A binder for the core-binding (CB) domain-containing protein of Heliorestis acidaminivorans faced a problem of mixed chemistry. The site was rich in arginine and lysine, interspersed with acidic, polar and hydrophobic side chains. Charged groups lose favorable interactions with water when buried, so an interface must supply partners for them while also fitting closely against the nonpolar surface.

Target sequence: MKKLSVTYDSWESAMEDFLFQKESENLRPRTIEDYRSHISRFFRNHPEAFSGSKQALTTAVKEHFSGTKSNNYFNGKLRTLSPFFRWLHSQGVIPCNPLENIKGKKQTNRIVELSTETLKELLQ

Starting design, a 68-residue minibinder: SMSLMEQMRQALIGMLMAMISEYPGDEEAHDLMEEVDAAKSLEQIRATFRKFLGYLPRKAAEVRRANQ

Predicted structure:
């Protein structure tokens, strides 16, 4: 009942409210940037998903994930978008959580760490 | 065994993931990631790689200025 009185004019407004709540969990700023980047890119690429039908939402999610060939990037999308969609659904903003049964993919943390060290050296 | 096209795609993906991991808000790195993911030919992957080679010095300069 309370949640039916809360509406968002835009996906940006909903995202900022979600991020405000995530900030109260003492998350690092880089983690907040990760949420912001993936949520923003999804809705910029699929603006019809925020206020559309269940089918519009599920089609947009399928399209967004189906071409991703990097397991690490896929997992980044899943890790950030899944909590956001769950939260949106719990608020009554979207008709379902389209990612509730999607599993992450295997990733290699060693490659990321090595590339990050090289990148820091190149960017100093 | 992986084709040459897929080998080059995965190499560029790895480098882009390093950038995205360090700078999650870097829109150009995300754009290049989506471009290499969508590539359907070796020539398209080479084109994205050239954009990445131009991006790196620009990003390095940006980071140096931010650290001053």
């Amino acid at each position: 009942m309370k949640k039916l009185s809360v509406t968002y004019d835009s996906w940006e407004s909903a995202m900022e409210d979600f991020l405000f709540q995530k900030e109260s969990e003492n998350l690092r700023p880089r983690t907040i940037e990760d949420y912001r980047s993936h949520i923003s890119r999804f809705f910029r690429n699929h603006p019809e998903a925020f206020s559309g039908s269940k089918q519009a939402l599920t089609t947009a999610v399928k399209e967004h994930f189906s071409g991703t060939k990097s397991n690490n990037y896929f997992n980044g999308k899943l890790r950030t978008l899944s909590p956001f969609f769950r939260w949106l659904h719990s608020q009554g903003v979207i008709p379902c959580n389209p990612l509730e049964n999607i599993k992450g993919k295997k990733q290699t943390n060693r490659i990321v760490e090595l590339s990050t060290e090289t990148l820091k050296e190149l960017l100093q | 065994s992986m084709s040459l096209m897929e080998q080059m795609r995965q190499a560029l993906i790895g480098m882009l993931m390093a950038m995205i991991s360090e700078y999650p808000g870097d829109e150009e790195a995300h754009d290049l990631m989506e471009e290499v993911d969508a590539a359907k030919s070796l020539e398209q992957i080479r084109a994205t790689f050239r954009k990445f080679l131009g991006y790196l010095p620009r990003k390095a300069a940006e980071v140096r200025r931010a650290n001053q």

All structures and effects described here were model-based predictions, and none was tested experimentally. At the outset, the binder's first two helices lay against the target's Lys69 loop and neighboring Tyr73, while its acidic side chains paired with target Arg30, Arg41 and Arg44.

The first mutant, p.Gln10Glu, was predicted to grip the target more loosely than the starting design. Gln10, in the binder's first helix, had no steady contact, and the glutamate only grazed target Val112. The binder shifted, and its Met17 and His30 lost contact with target Tyr73. New contacts elsewhere apparently did not compensate, and the change was discarded.

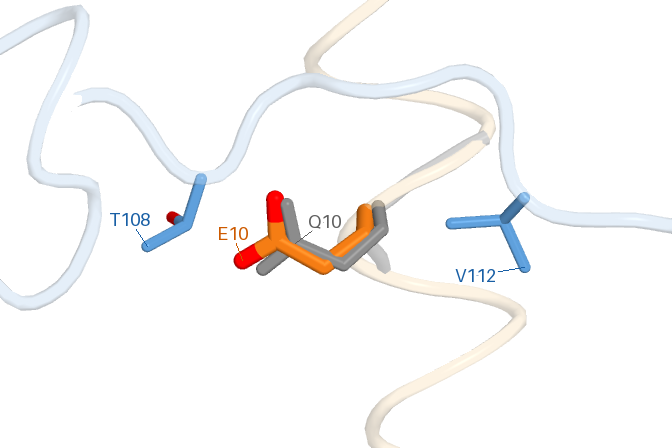
The p.Gln10Glu change near target Thr108 and Val112, with the old binder laid onto the new pose (old side chain gray, new orange, target residues blue). Each close-up shows one of several predicted models, with close polar atoms joined by dashes; the description keeps to bonds found in a majority of the models.

In the computational screen, p.Met17Glu was predicted to strengthen binding. The methionine, also in the first helix, had rested against target Asn72 and Tyr73. Glutamate kept the Asn72 packing, hydrogen-bonded to Ser70 and Asn72, and formed a salt bridge with Arg110, which also gained a hydrogen bond from binder Gln10. A carboxylate probably suited this cluster of hydrogen-bond donors better than a thioether did. This mutant became the best design so far.

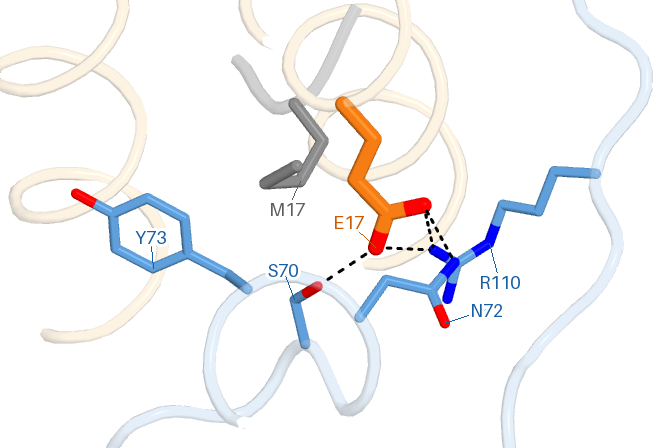
The p.Met17Glu change beside target Ser70, Asn72, Tyr73 and Arg110.

In silico, p.Leu56Asp lowered affinity relative to that design and was dropped. Neither residue at this third-helix position touched the target steadily, so the contacts did not explain the result. Aspartate is a poor helix former and may have unsettled the binder itself.

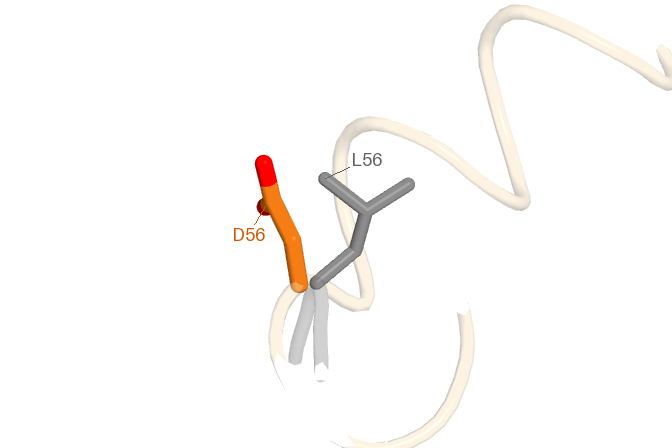
The p.Leu56Asp change, with the old binder laid onto the new pose and no target residue close enough to draw.

The p.Ile13Trp mutant was expected to bind far more weakly than the best design so far. Isoleucine in the first helix had fitted against target Lys69 and Ser70; with tryptophan, no reliable bound arrangement emerged. The indole may have been too large for the space, although this could only be inferred. Isoleucine was retained.

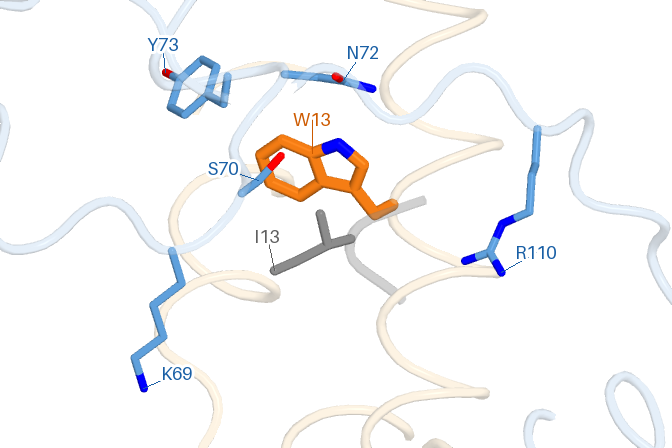
The p.Ile13Trp change near target Lys69, Ser70, Asn72, Tyr73 and Arg110.

For p.Gln10Glu, now made alongside Glu17, predicted affinity was similar to that of the best design so far. A hydrogen bond to target Arg110 became a salt bridge, but to no evident advantage, and glutamine stayed. The contrast with the first mutant showed how a change could depend on its background.

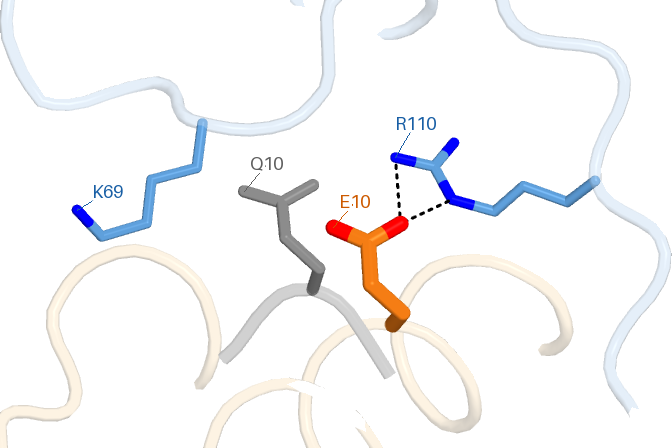
The p.Gln10Glu change beside target Lys69 and Arg110.

With p.His30Asp, the modelled grip was about as tight as before. In the second helix, histidine had contacted target Arg41 and Tyr73 and hydrogen-bonded to the latter; aspartate kept only the Tyr73 packing. Elsewhere, backbone hydrogen bonds formed to target Asp34 and Arg41 while other polar contacts broke. Gains and losses may have cancelled, and the change was not kept.

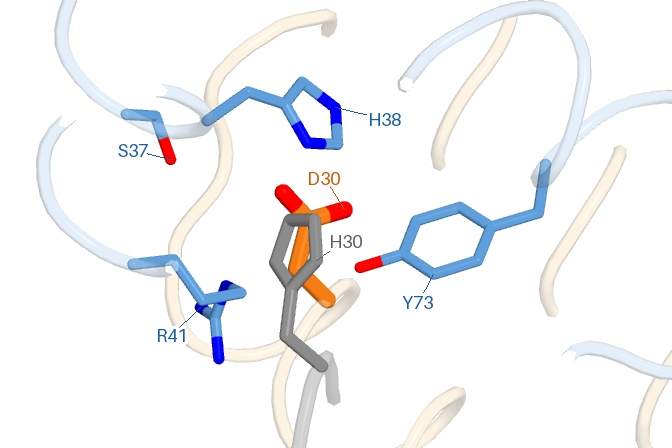
The p.His30Asp change among target Ser37, His38, Arg41 and Tyr73.

The p.Ser21Glu change was predicted to leave binding essentially unchanged and was set aside. Both side chains, near the end of the first helix, merely brushed target Arg30. Placing an acid near an arginine was not enough to create a salt bridge.

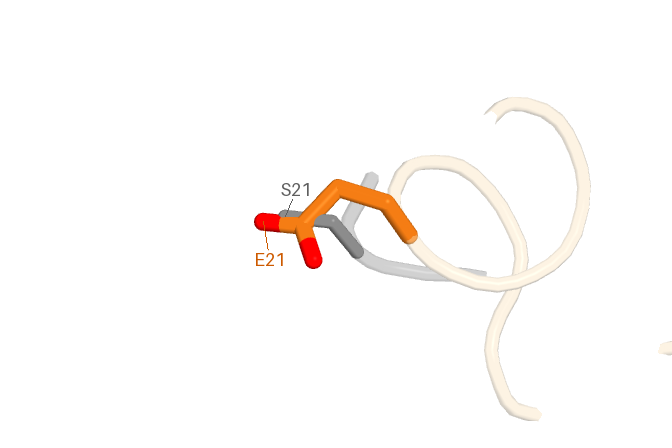
The p.Ser21Glu change, with no target residue close enough to draw.

In silico, p.Glu34Leu did not appreciably alter affinity, and glutamate was retained. Leucine gave up a second-helix salt bridge to target Arg41, while binder His30 and Arg46 gained contacts with target Ser37 and Gln124, respectively. The bridge may have been dispensable because binder Asp31 also paired with Arg41.

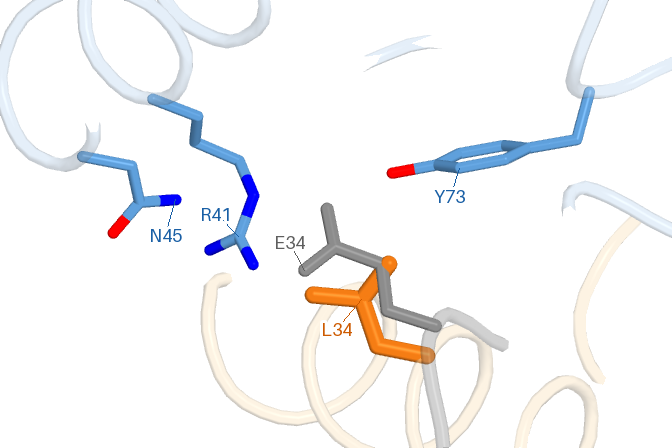
The p.Glu34Leu change near target Arg41, Asn45 and Tyr73.

The p.Glu22Asp mutant was expected to bind about as tightly as the best design so far and was not adopted. Shortening this side chain at the end of the first helix reduced a salt bridge with target Arg30 to a glancing contact, suggesting that the pair contributed little.

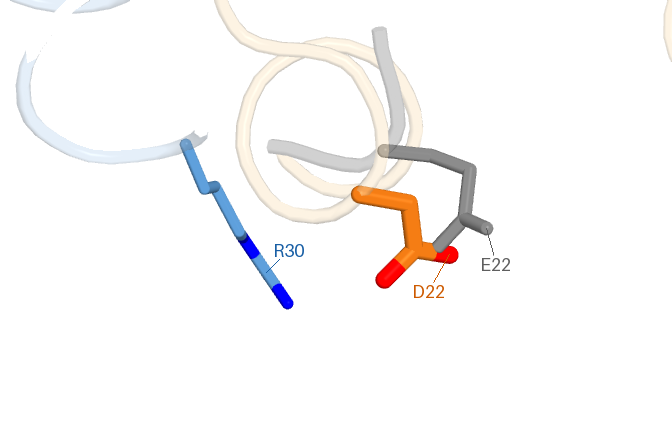
The p.Glu22Asp change beside target Arg30.

For p.Arg50Val, predicted affinity was again similar. Neither side chain at this third-helix position held a steady target contact in this comparison, so there was apparently little to lose. Arginine stayed.

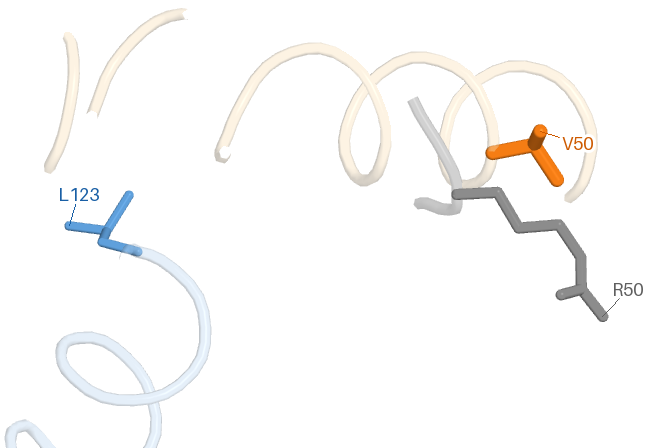
The p.Arg50Val change near target Leu123.

Once p.Arg9His was made, the modelled grip remained about the same. Arginine in the first helix had lain against target Lys69, which histidine scarcely reached. Any relief from separating like charges may have been offset by lost packing, despite a few new contacts elsewhere. The change was not kept.

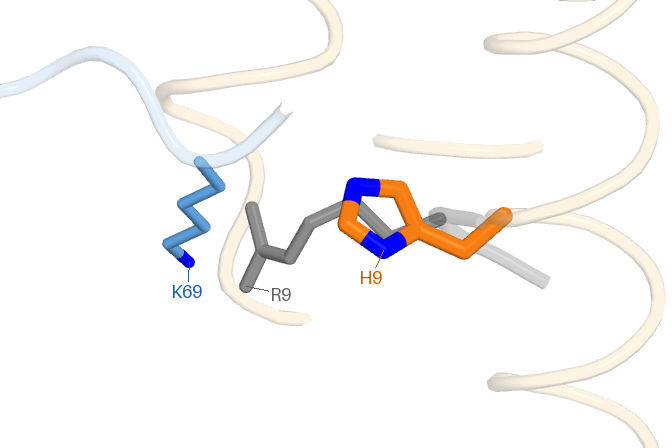
The p.Arg9His change beside target Lys69.

In the screen, p.Asp37Phe was predicted to strengthen binding greatly. Aspartate in the second helix had contacted target Thr68 and Lys69 and hydrogen-bonded to the Lys69 backbone. Phenylalanine extended the packing to Ser70 and Tyr73, while its own backbone hydrogen-bonded to Lys69. Binder Glu34 also switched partners from target Arg41 to Lys77. The ring probably covered the loop and adjoining tyrosine more fully, without the cost of burying a charge. This mutant, carrying Glu17 and Phe37, became the best design so far.

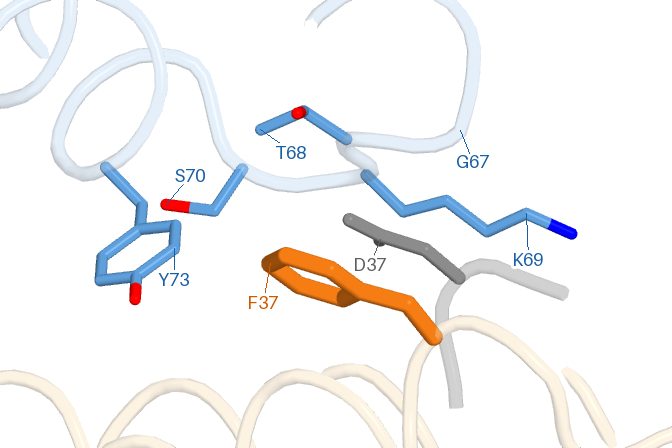
The p.Asp37Phe change against target Gly67, Thr68, Lys69, Ser70 and Tyr73.

In silico, p.Glu17Thr lowered affinity relative to the new design and was rejected. Threonine made only marginal contact with target Ser70 and Asn72, losing both hydrogen bonds and the Arg110 salt bridge; binder Glu22 also parted from target Arg30. Together with the methionine result, this suggested that position 17 benefited from length and negative charge combined.

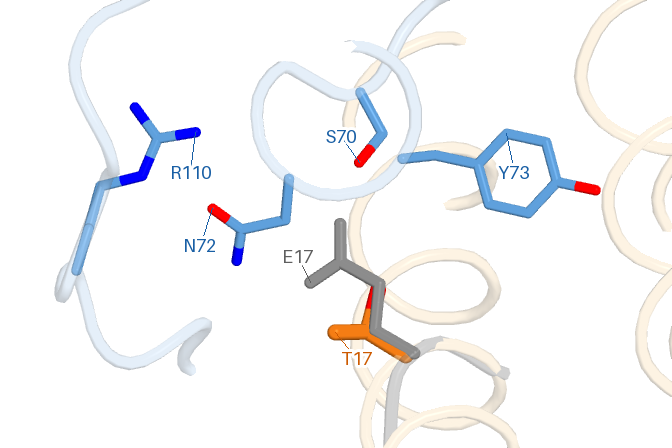
The p.Glu17Thr change near target Ser70, Asn72, Tyr73 and Arg110.

The p.Glu22Leu mutant was expected to bind about as tightly as the best design so far and was not carried forward. Like aspartate, leucine lost the salt bridge to target Arg30, further suggesting that this ion pair mattered little, perhaps because water competed for both charges.

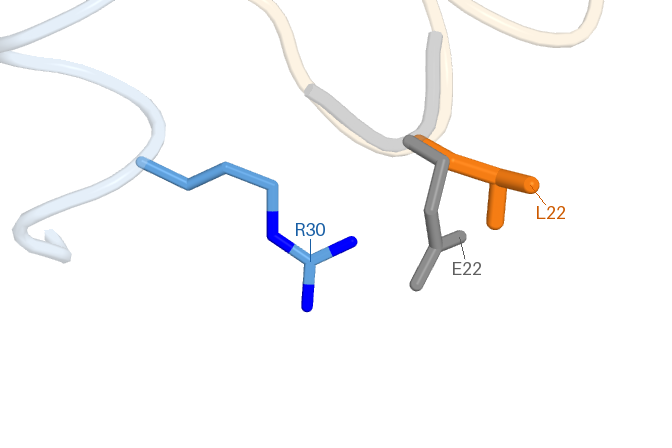
The p.Glu22Leu change beside target Arg30.

For p.Asp31Trp, predicted affinity was lower, and aspartate was retained. This second-helix residue had formed a salt bridge with target Arg41, whereas tryptophan found no steady partner. The bridge may have mattered particularly now that Glu34 had turned away from Arg41, although lost charge could not be separated from added bulk.

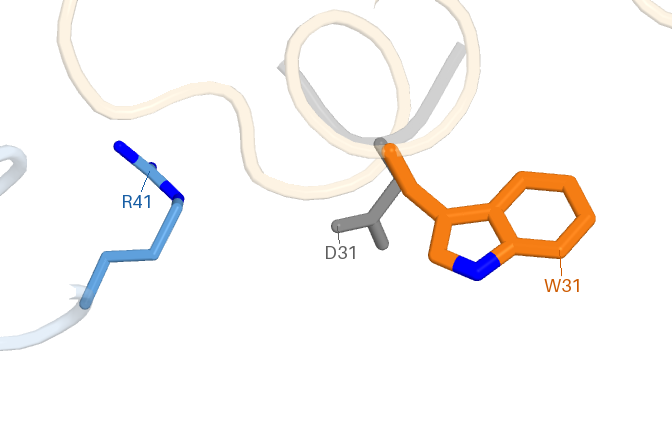
The p.Asp31Trp change beside target Arg41.

With p.Arg46Lys, the modelled grip was about as tight as that of the best design so far. Lysine in the third helix preserved the salt bridge to target Glu121 but lost a hydrogen bond to its backbone and the packing against Leu122 and Gln124. Those additional contacts seemed dispensable, but lysine offered no gain and arginine stayed.

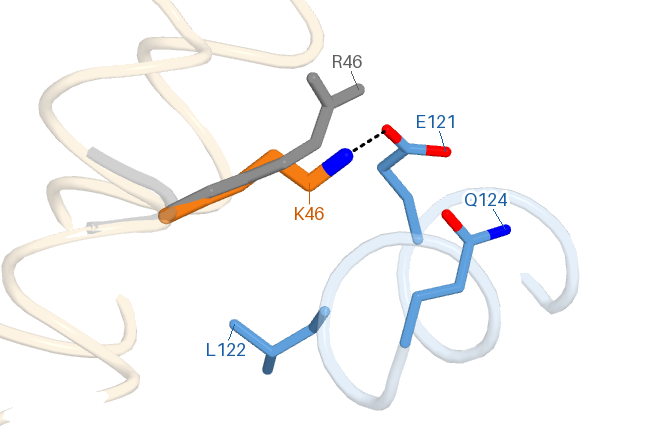
The p.Arg46Lys change near target Glu121, Leu122 and Gln124.

The best design overall was p.Met17Glu + p.Asp37Phe, which had a confidently modelled interface and was predicted to bind far more strongly than the starting design.

Final sequence: SMSLMEQMRQALIGMLEAMISEYPGDEEAHDLMEEVFAAKSLEQIRATFRKFLGYLPRKAAEVRRANQ

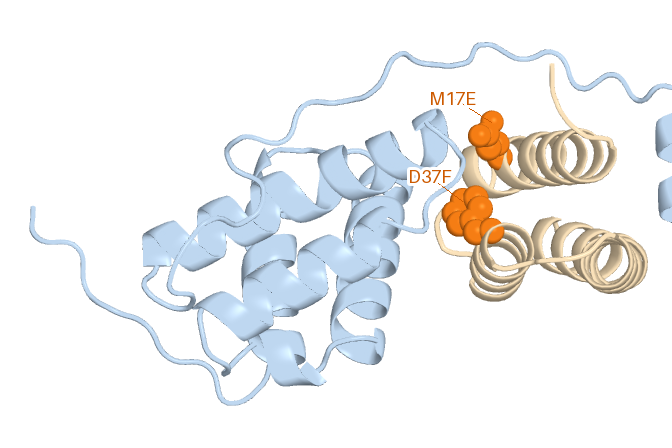
The whole final complex, with the target pale blue, the binder pale orange and the side chains that differ from the start as orange spheres.

The predictions favored an aromatic ring at binder position 37, covering the target's Thr68 to Ser70 loop and Tyr73, and a long acidic side chain at 17, reaching target Ser70, Asn72 and Arg110. They also supported keeping a compact hydrophobic residue at 13 against target Lys69 and an acid at 31 facing target Arg41. Binder Met8, Met15 and Phe49 supplied further packing against the target's C-terminal segment, but their importance was not probed.

Binder positions 9, 21, 22, 30, 34, 46 and 50 tolerated the changes tried, so a modelled salt bridge was not in itself evidence of an important contact. The predictions argued against tryptophan at 13 or 31, threonine at 17 and aspartate at 56, and gave no reason to replace glutamine with glutamate at 10.